Fitting a nanobody to ribosomal protein bL25

This site asks a binder to cover small aliphatic side chains on a set of strands while accommodating the acidic residues and exposed backbone of the adjoining loops. Burying the first is favorable, but burying the second costs hydration unless polar partners are supplied. The target is the L25 domain of an actinomycete large ribosomal subunit protein, bL25, and the binder is a nanobody. All structures here are predicted, and the binding outcomes are computed from them rather than measured.

The target sequence is: MATHKLEAAARTGFGKGAARKLRRAERVPAVIYGPGIEPVHISLPGQETFLLLREPGVTFEISIDGADAVVVAPKQVQRDPITGFLEHVDLMPVKGE

The starting nanobody is: QVQLQESGGGLEQPGGSLRLSCATSGVISSFPQVGWYRQAPGKQRELVATFPRKEPTSYADFVEGRFTISRDNAKNTVYLQMNGLRPEDTAVYYCHALEVNKYANRFGNYWGQGTQVTVSS

A model of the two together, with the target as the first chain:
Amino acid sequence: MATHKLEAAARTGFGKGAARKLRRAERVPAVIYGPGIEPVHISLPGQETFLLLREPGVTFEISIDGADAVVVAPKQVQRDPITGFLEHVDLMPVKGE
Amino acid sequence: QVQLQESGGGLEQPGGSLRLSCATSGVISSFPQVGWYRQAPGKQRELVATFPRKEPTSYADFVEGRFTISRDNAKNTVYLQMNGLRPEDTAVYYCHALEVNKYANRFGNYWGQGTQVTVSS
């Protein structure tokens, strides 16, 4: 199991226009969620995230705006069917054991 | 657990000003983001302003330069200066913090109880 650091930014805008602006800036919208956890909406570096998602079993050490990190695993990945660019990534915190 | 407590709401005339305060029990300089949301009766809660840890402050379009978010790290307090108030600004205003609990390997979204802002028509 490989764990890679990713620098995330907290999202402030939502909806189709906001997501399009993120993708033009080469960032991908993502959400961290799980049982009993309120969703945390972030953006990730698009190309770095795309490449890391090619590794089976990859986990991410996510730091939002340079704060302390949380380790998450990809739960679901949405891609543009033509370009293959990431459209959205669902993440879930891994158990801390 | 992060506890948030808003204050400073009240009744104002159109064009008036209010300053909302949000005291936090955590170290706000360590939070990825703090911010203000509002909810009018029968509407969904909507973003007003954010103050991310490293990114620039951000405002909803309806703010139109009238509100300013700020923080005082020494007092662990977040503020919203509201100028040029309008009747449509009437809502409950909520302080929000995004926190990291590294020991539980979790992010937390925390909300205050809200403070009522009412702008007469």

Numbering runs sequentially along each chain, with no antibody scheme. In the starting model, CDR1 and CDR2 gather around target Ala10 and the turn following Ile64, while CDR3 spreads across the target's strands and neighboring loops. Each variant is compared with the parent sequence, the best design up to that point.

The P32R, R53S variant is predicted to bind far worse, with no reliable docking arrangement. In the parent, CDR1 Pro32 rests on target Ile64 and Ala67, and CDR2 Arg53 hydrogen-bonds to the backbone of target Asp65 and Gly66. One edit brings charge to a nonpolar patch and the other shortens a hydrogen-bond donor, so either could be responsible.

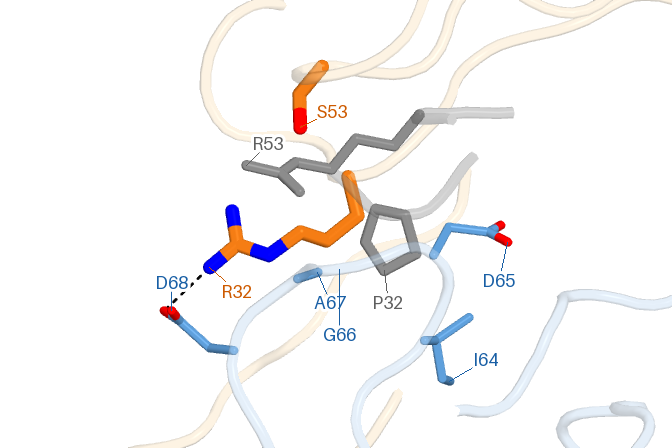
P32R and R53S beside target Ile64 to Asp68, with old side chains gray, new ones orange and target residues blue. The close-ups each come from a single predicted structure, whose polar contacts are dashed; only those that persist from model to model count as bonds in the text.

Introduced together into CDR3, V100I and N105E are a large predicted setback, again without a dependable pose. The parent's Val100 touches target Asp68, while its Asn105 lies against target Val70 and Val71 and hydrogen-bonds to the backbone of Val71 and Val94. Isoleucine is a modest enlargement, so I suspect the glutamate, which cannot donate hydrogen bonds as an amide does.

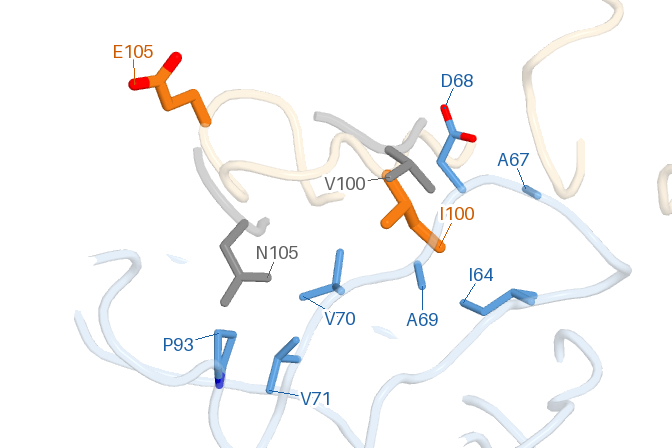
V100I and N105E, laid onto the parent's pose, near target Asp68, Val70 and Val71.

With R53P and N105G, predicted binding gets much worse, and the complex cannot be placed with confidence. Neither proline nor glycine offers a side-chain donor for the target backbone, at Asp65 and Gly66 or at Val71 and Val94. Both may also alter the shape of the binder's loops.

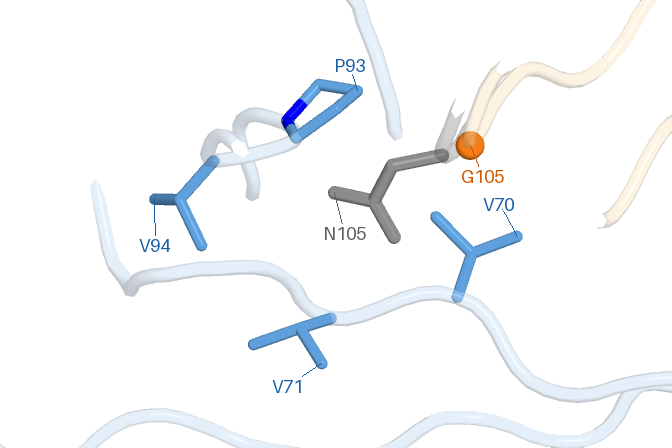
N105G beside target Val70, Val71, Pro93 and Val94.

The sequence containing K54S and N109V is expected to bind about as tightly as the parent. In CDR2, Ser54 gives up the lysine's contact with target Gly66 but hydrogen-bonds to the Asp65 backbone. In CDR3, Val109 still touches target Glu38 but loses the asparagine's bond to the Pro39 backbone. Gain and loss may cancel, and the parent stays.

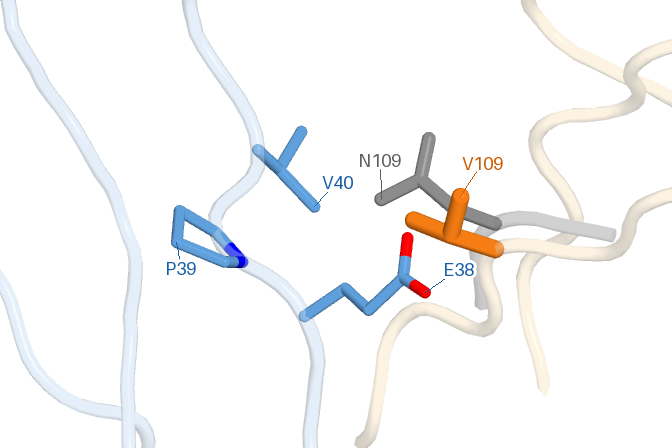
N109V beside target Glu38, Pro39 and Val40.

The F107V, N109H variant is predicted to bind far better. In CDR3, Phe107 spans target Ile32, Val40, Ile64 and Val70, whereas valine touches only Ile32 and Val40. His109 preserves the contacts with target Glu38 and the Pro39 backbone. Elsewhere, binder Arg53 settles against target Asp65 and Gly66, and binder Ser58 eases off target Thr12. Perhaps a smaller residue lets the binder seat better, though the edits cannot be credited separately. Both are carried forward.

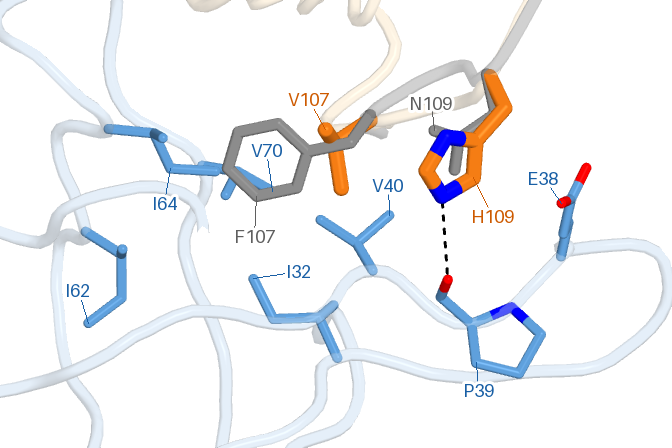
F107V and N109H with target Ile32, Glu38, Pro39, Val40, Ile64 and Val70.

Introducing Q33M and E55Q is a predicted improvement. In CDR1, Gln33 only grazes target Ala10 and Thr12, while methionine packs against Ala10. In CDR2, Glu55 sits near the like charge of target Asp65, whereas glutamine hydrogen-bonds to that aspartate and to the Ala10 backbone. Binder Lys54 adds a bond to Asp65 through its own backbone, and binder Thr50 loosens from Thr12. Relieved repulsion and better packing could both contribute, and both edits join the parent sequence.

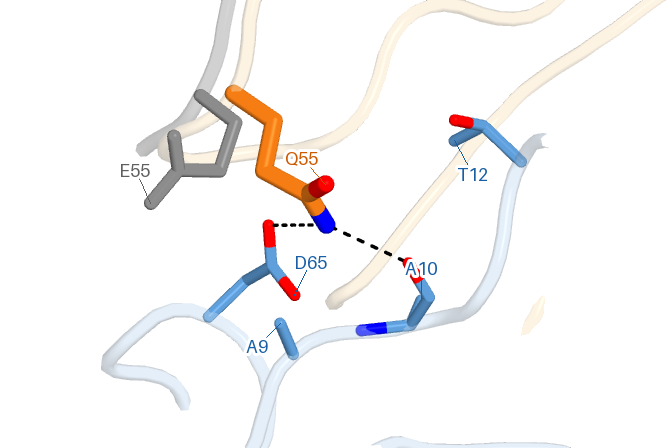
E55Q among target Ala9, Ala10, Thr12 and Asp65.

With R53K and S58Q, both in CDR2, predicted binding stays about where it was. Lys53 still lies along target Asp65, Gly66 and Ala67 but lacks the arginine's backbone hydrogen bonds. Gln58 bonds to target Thr12, which serine scarcely reaches. Either this compensates, or a long, positive side chain at 53 is enough. Neither edit is kept.

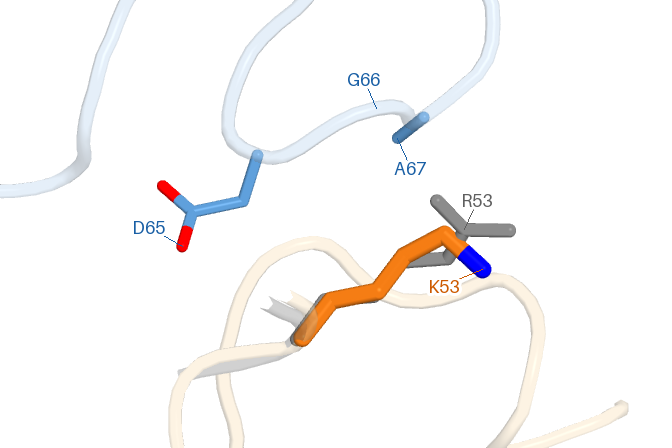
R53K alongside target Asp65, Gly66 and Ala67.

The sequence containing P32L and R106Y is expected to bind much more loosely. Leu32 touches target Ile64 and Ala67 as proline does, and in CDR3, Tyr106 packs on target Ile37, which arginine now only brushes. However, binder Met33 leaves target Ala10, Arg53 loses its bond to target Gly66, and Lys54 its bond to target Asp65. Losses at neighboring positions suggest that the loops no longer seat properly.

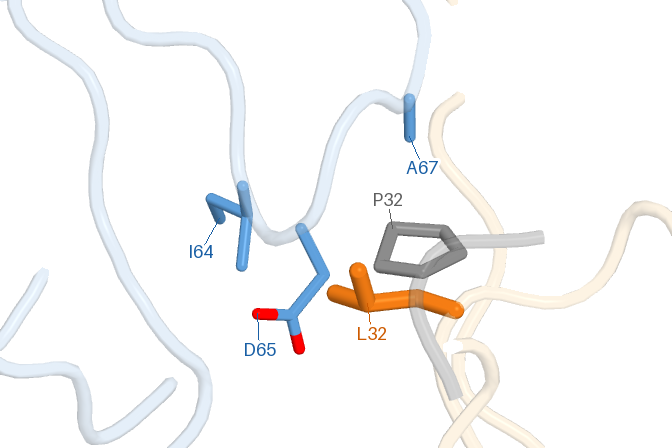
P32L near target Ile64, Asp65 and Ala67.

The P32I, H109N variant is predicted to bind worse. The binder's new isoleucine retains target Ile64 and Ala67. The restored Asn109 still touches target Glu38 but bonds to its backbone instead of that of Pro39, and binder Lys54 loses its bond to target Asp65. Proline's compact, rigid ring may matter more than hydrophobicity alone, although losing the histidine could also contribute.

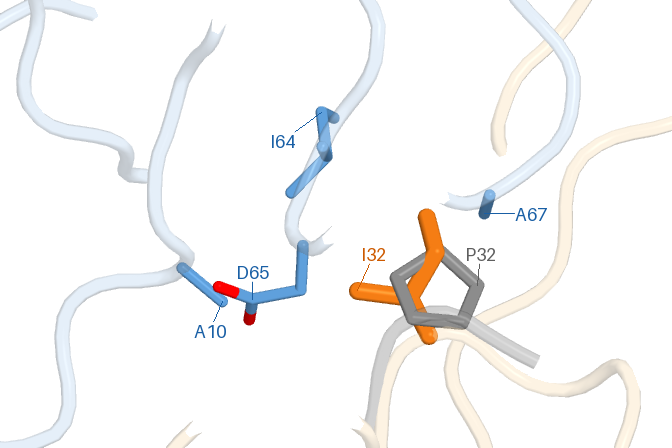
P32I near target Ala10, Ile64, Asp65 and Ala67.

Introduced into CDR3, L98D and R106H are a large predicted setback and leave the pose unresolved. The parent's Leu98 lies against target Val40, where a carboxylate would probably lose water without finding a partner. Arg106 only skims target Pro35, Ile37 and Val70, so contacts say little about its replacement.

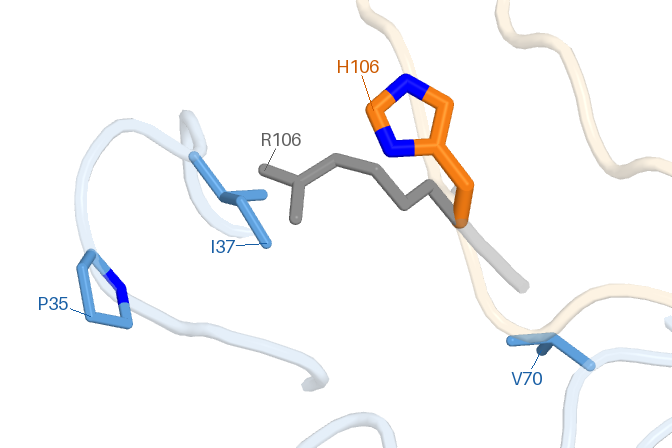
R106H, laid onto the parent's pose, near target Pro35, Ile37 and Val70.

With P52R and H109Q, predicted binding gets worse. In CDR2, Pro52 rests on target Thr12, whereas arginine forms a salt bridge with target Asp65 and bonds to the Ala10 backbone. Gln109 keeps the histidine's contacts, and framework Leu47 reaches Thr12. But binder Arg53 and Lys54 lose their bonds to Asp65, and Gln55 its bond to Ala10. The new arginine seems to compete for partners its neighbors already serve.

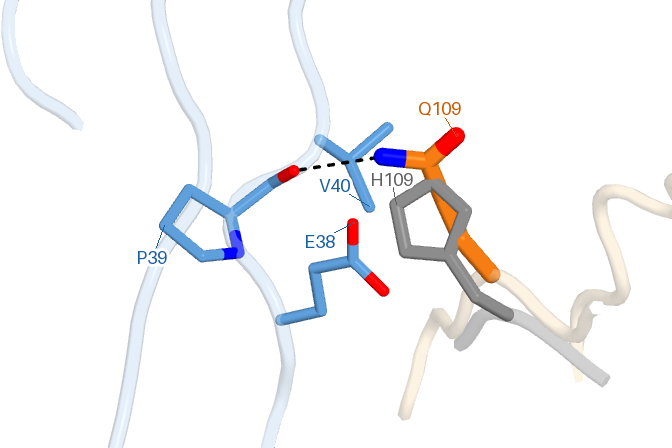
H109Q beside target Glu38, Pro39 and Val40.

The sequence containing R53Y and N105T is expected to bind far more loosely, and no convincing complex emerges. Tyrosine replaces the flexible, charged side chain lying along target Asp65 to Ala67. Threonine is polar, but probably too short to bridge the backbone of target Val71 and Val94 as asparagine does.

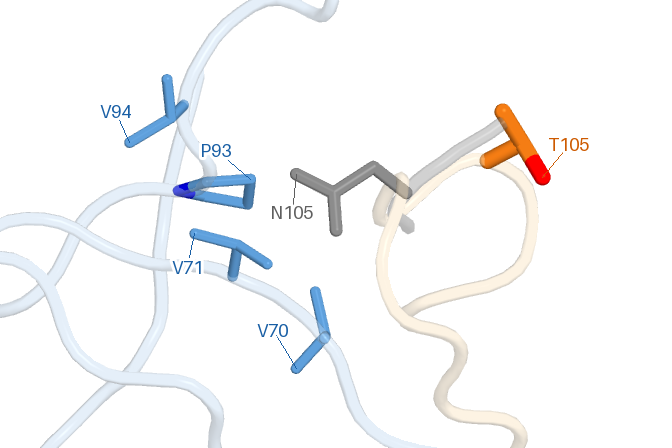
N105T, laid onto the parent's pose, near target Val70, Val71, Pro93 and Val94.

The P32I, R106V variant is predicted to bind far worse, with its docking uncertain. The same P32I edit retains a pose when paired with H109N, which casts suspicion on losing Arg106. Its light contacts around target Ile37 do not explain this, though its charge may suit the acidic site.

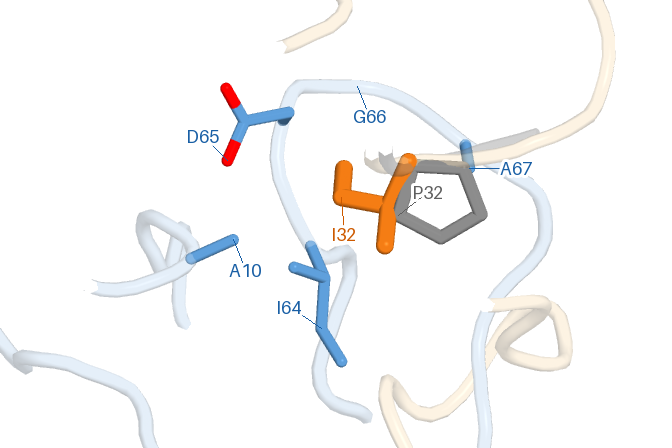
P32I, laid onto the parent's pose, near target Ala10 and Ile64 to Ala67.

Introducing T50A and H109L is roughly neutral for predicted binding. In CDR2, Ala50 packs against target Thr12, which threonine only grazes. Leu109 keeps target Glu38 and trades the Pro39 hydrogen bond for contact with Val40. Binder Leu98 also reaches target Ile64, while Lys54 loses its bond to target Asp65. Packing can apparently substitute for polar contacts here, but the parent is retained.

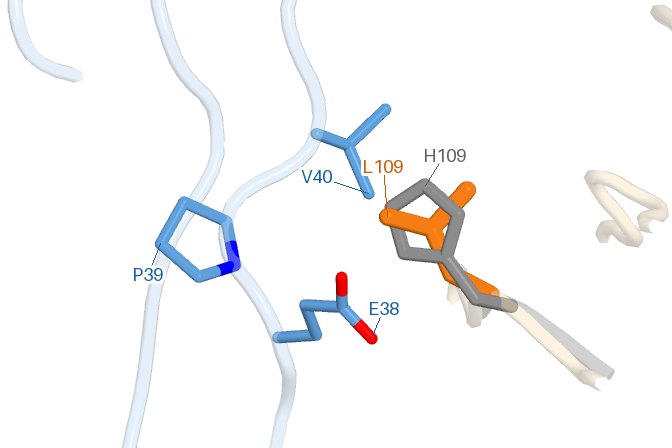
H109L beside target Glu38, Pro39 and Val40.

With K54S and N105S, predicted binding gets worse. Ser54 loses target Gly66 but adds a side-chain hydrogen bond to Asp65. Ser105 keeps the bond to the target's Val71 backbone, yet loses both the packing there and the bond to Val94. Since K54S is tolerated in an earlier pairing, the shorter residue at 105 is the likelier cause.

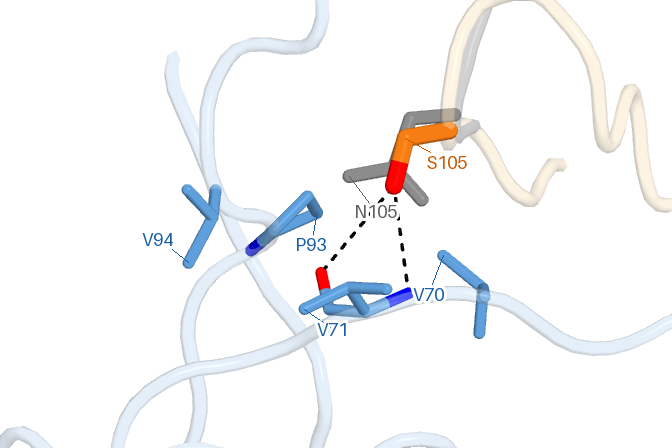
N105S beside target Val70, Val71, Pro93 and Val94.

The sequence containing R53H and Q55F is expected to bind more loosely. His53 touches target Gly66 and Ala67 without the arginine's hydrogen bonds, and Phe55 lies against target Asp65 without the glutamine's bonds to it and to Ala10. Binder Leu47 gains contact with target Thr12 and Pro52 with Asp65, while Lys54 now bonds to the aspartate's backbone instead. That seems poor compensation for covering a carboxylate with an aromatic ring.

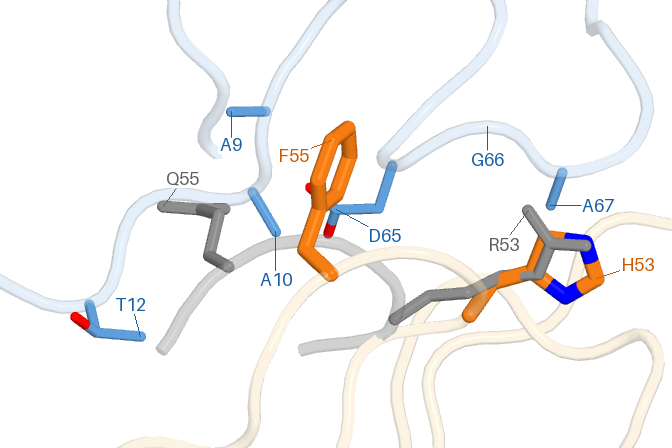
R53H and Q55F around target Ala10, Asp65, Gly66 and Ala67.

The P52I, E99V variant is predicted to bind better. Ile52 only brushes target Ala10, Thr12 and Asp65, where proline packs on Thr12, and CDR3 position 99 has no consistent target contact before or after. Binder Leu47 picks up Thr12, and Lys54 loses its bond to Asp65. These contacts do not explain the gain, although removing a negative charge near an acidic site might help. Both edits are kept.

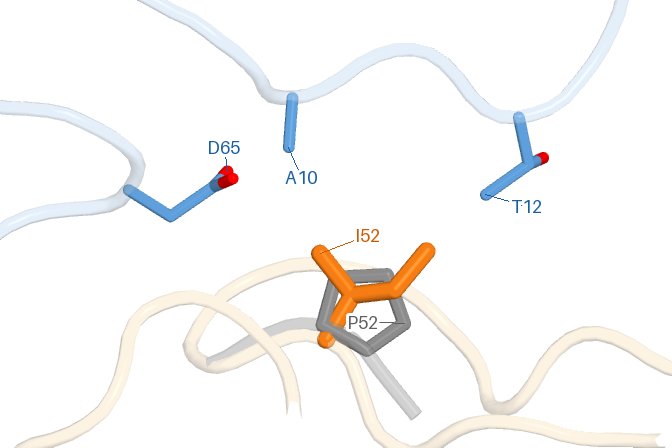
P52I near target Ala10, Thr12 and Asp65.

That variant is the best overall, carrying Q33M, P52I, E55Q, E99V, F107V and N109H. It is predicted to bind far better than the starting nanobody, with a confidently modelled interface in which framework Trp111 also hydrogen-bonds to target Glu38.

Its sequence is: QVQLQESGGGLEQPGGSLRLSCATSGVISSFPMVGWYRQAPGKQRELVATFIRKQPTSYADFVEGRFTISRDNAKNTVYLQMNGLRPEDTAVYYCHALVVNKYANRVGHYWGQGTQVTVSS

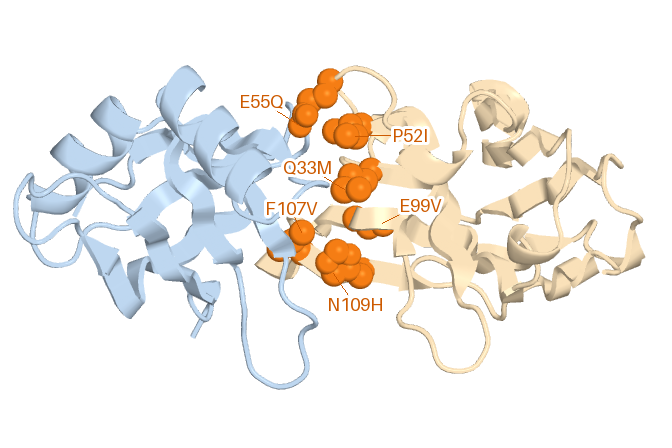
The whole final complex, with the target pale blue, the binder pale orange and side chains that differ from the start as orange spheres.

Because the edits come in pairs, preferences at individual positions remain inferences. On the target's nonpolar surface, the predictions favor modest hydrophobic side chains from the binder: Pro32 against Ile64 and Ala67, Met33 against Ala10, Leu98 against Val40, and Val107 against Ile32 and Val40. Along its loops and exposed backbone, they favor well-placed polar groups: a long, positive residue at 53 beside Asp65 and Gly66, a neutral amide at 55 linking Asp65 and Ala10, and Asn105 bridging Val71 and Val94. Position 109, beside target Glu38, appears more permissive, accommodating histidine or leucine.

The predictions argue against acidic binder residues at 55, 98 and 105, and against an extra arginine crowding target Asp65. Every variant that replaces the binder's Pro32, Asn105 or Arg106 is predicted to bind worse, so these are best preserved, even the lightly engaged arginine.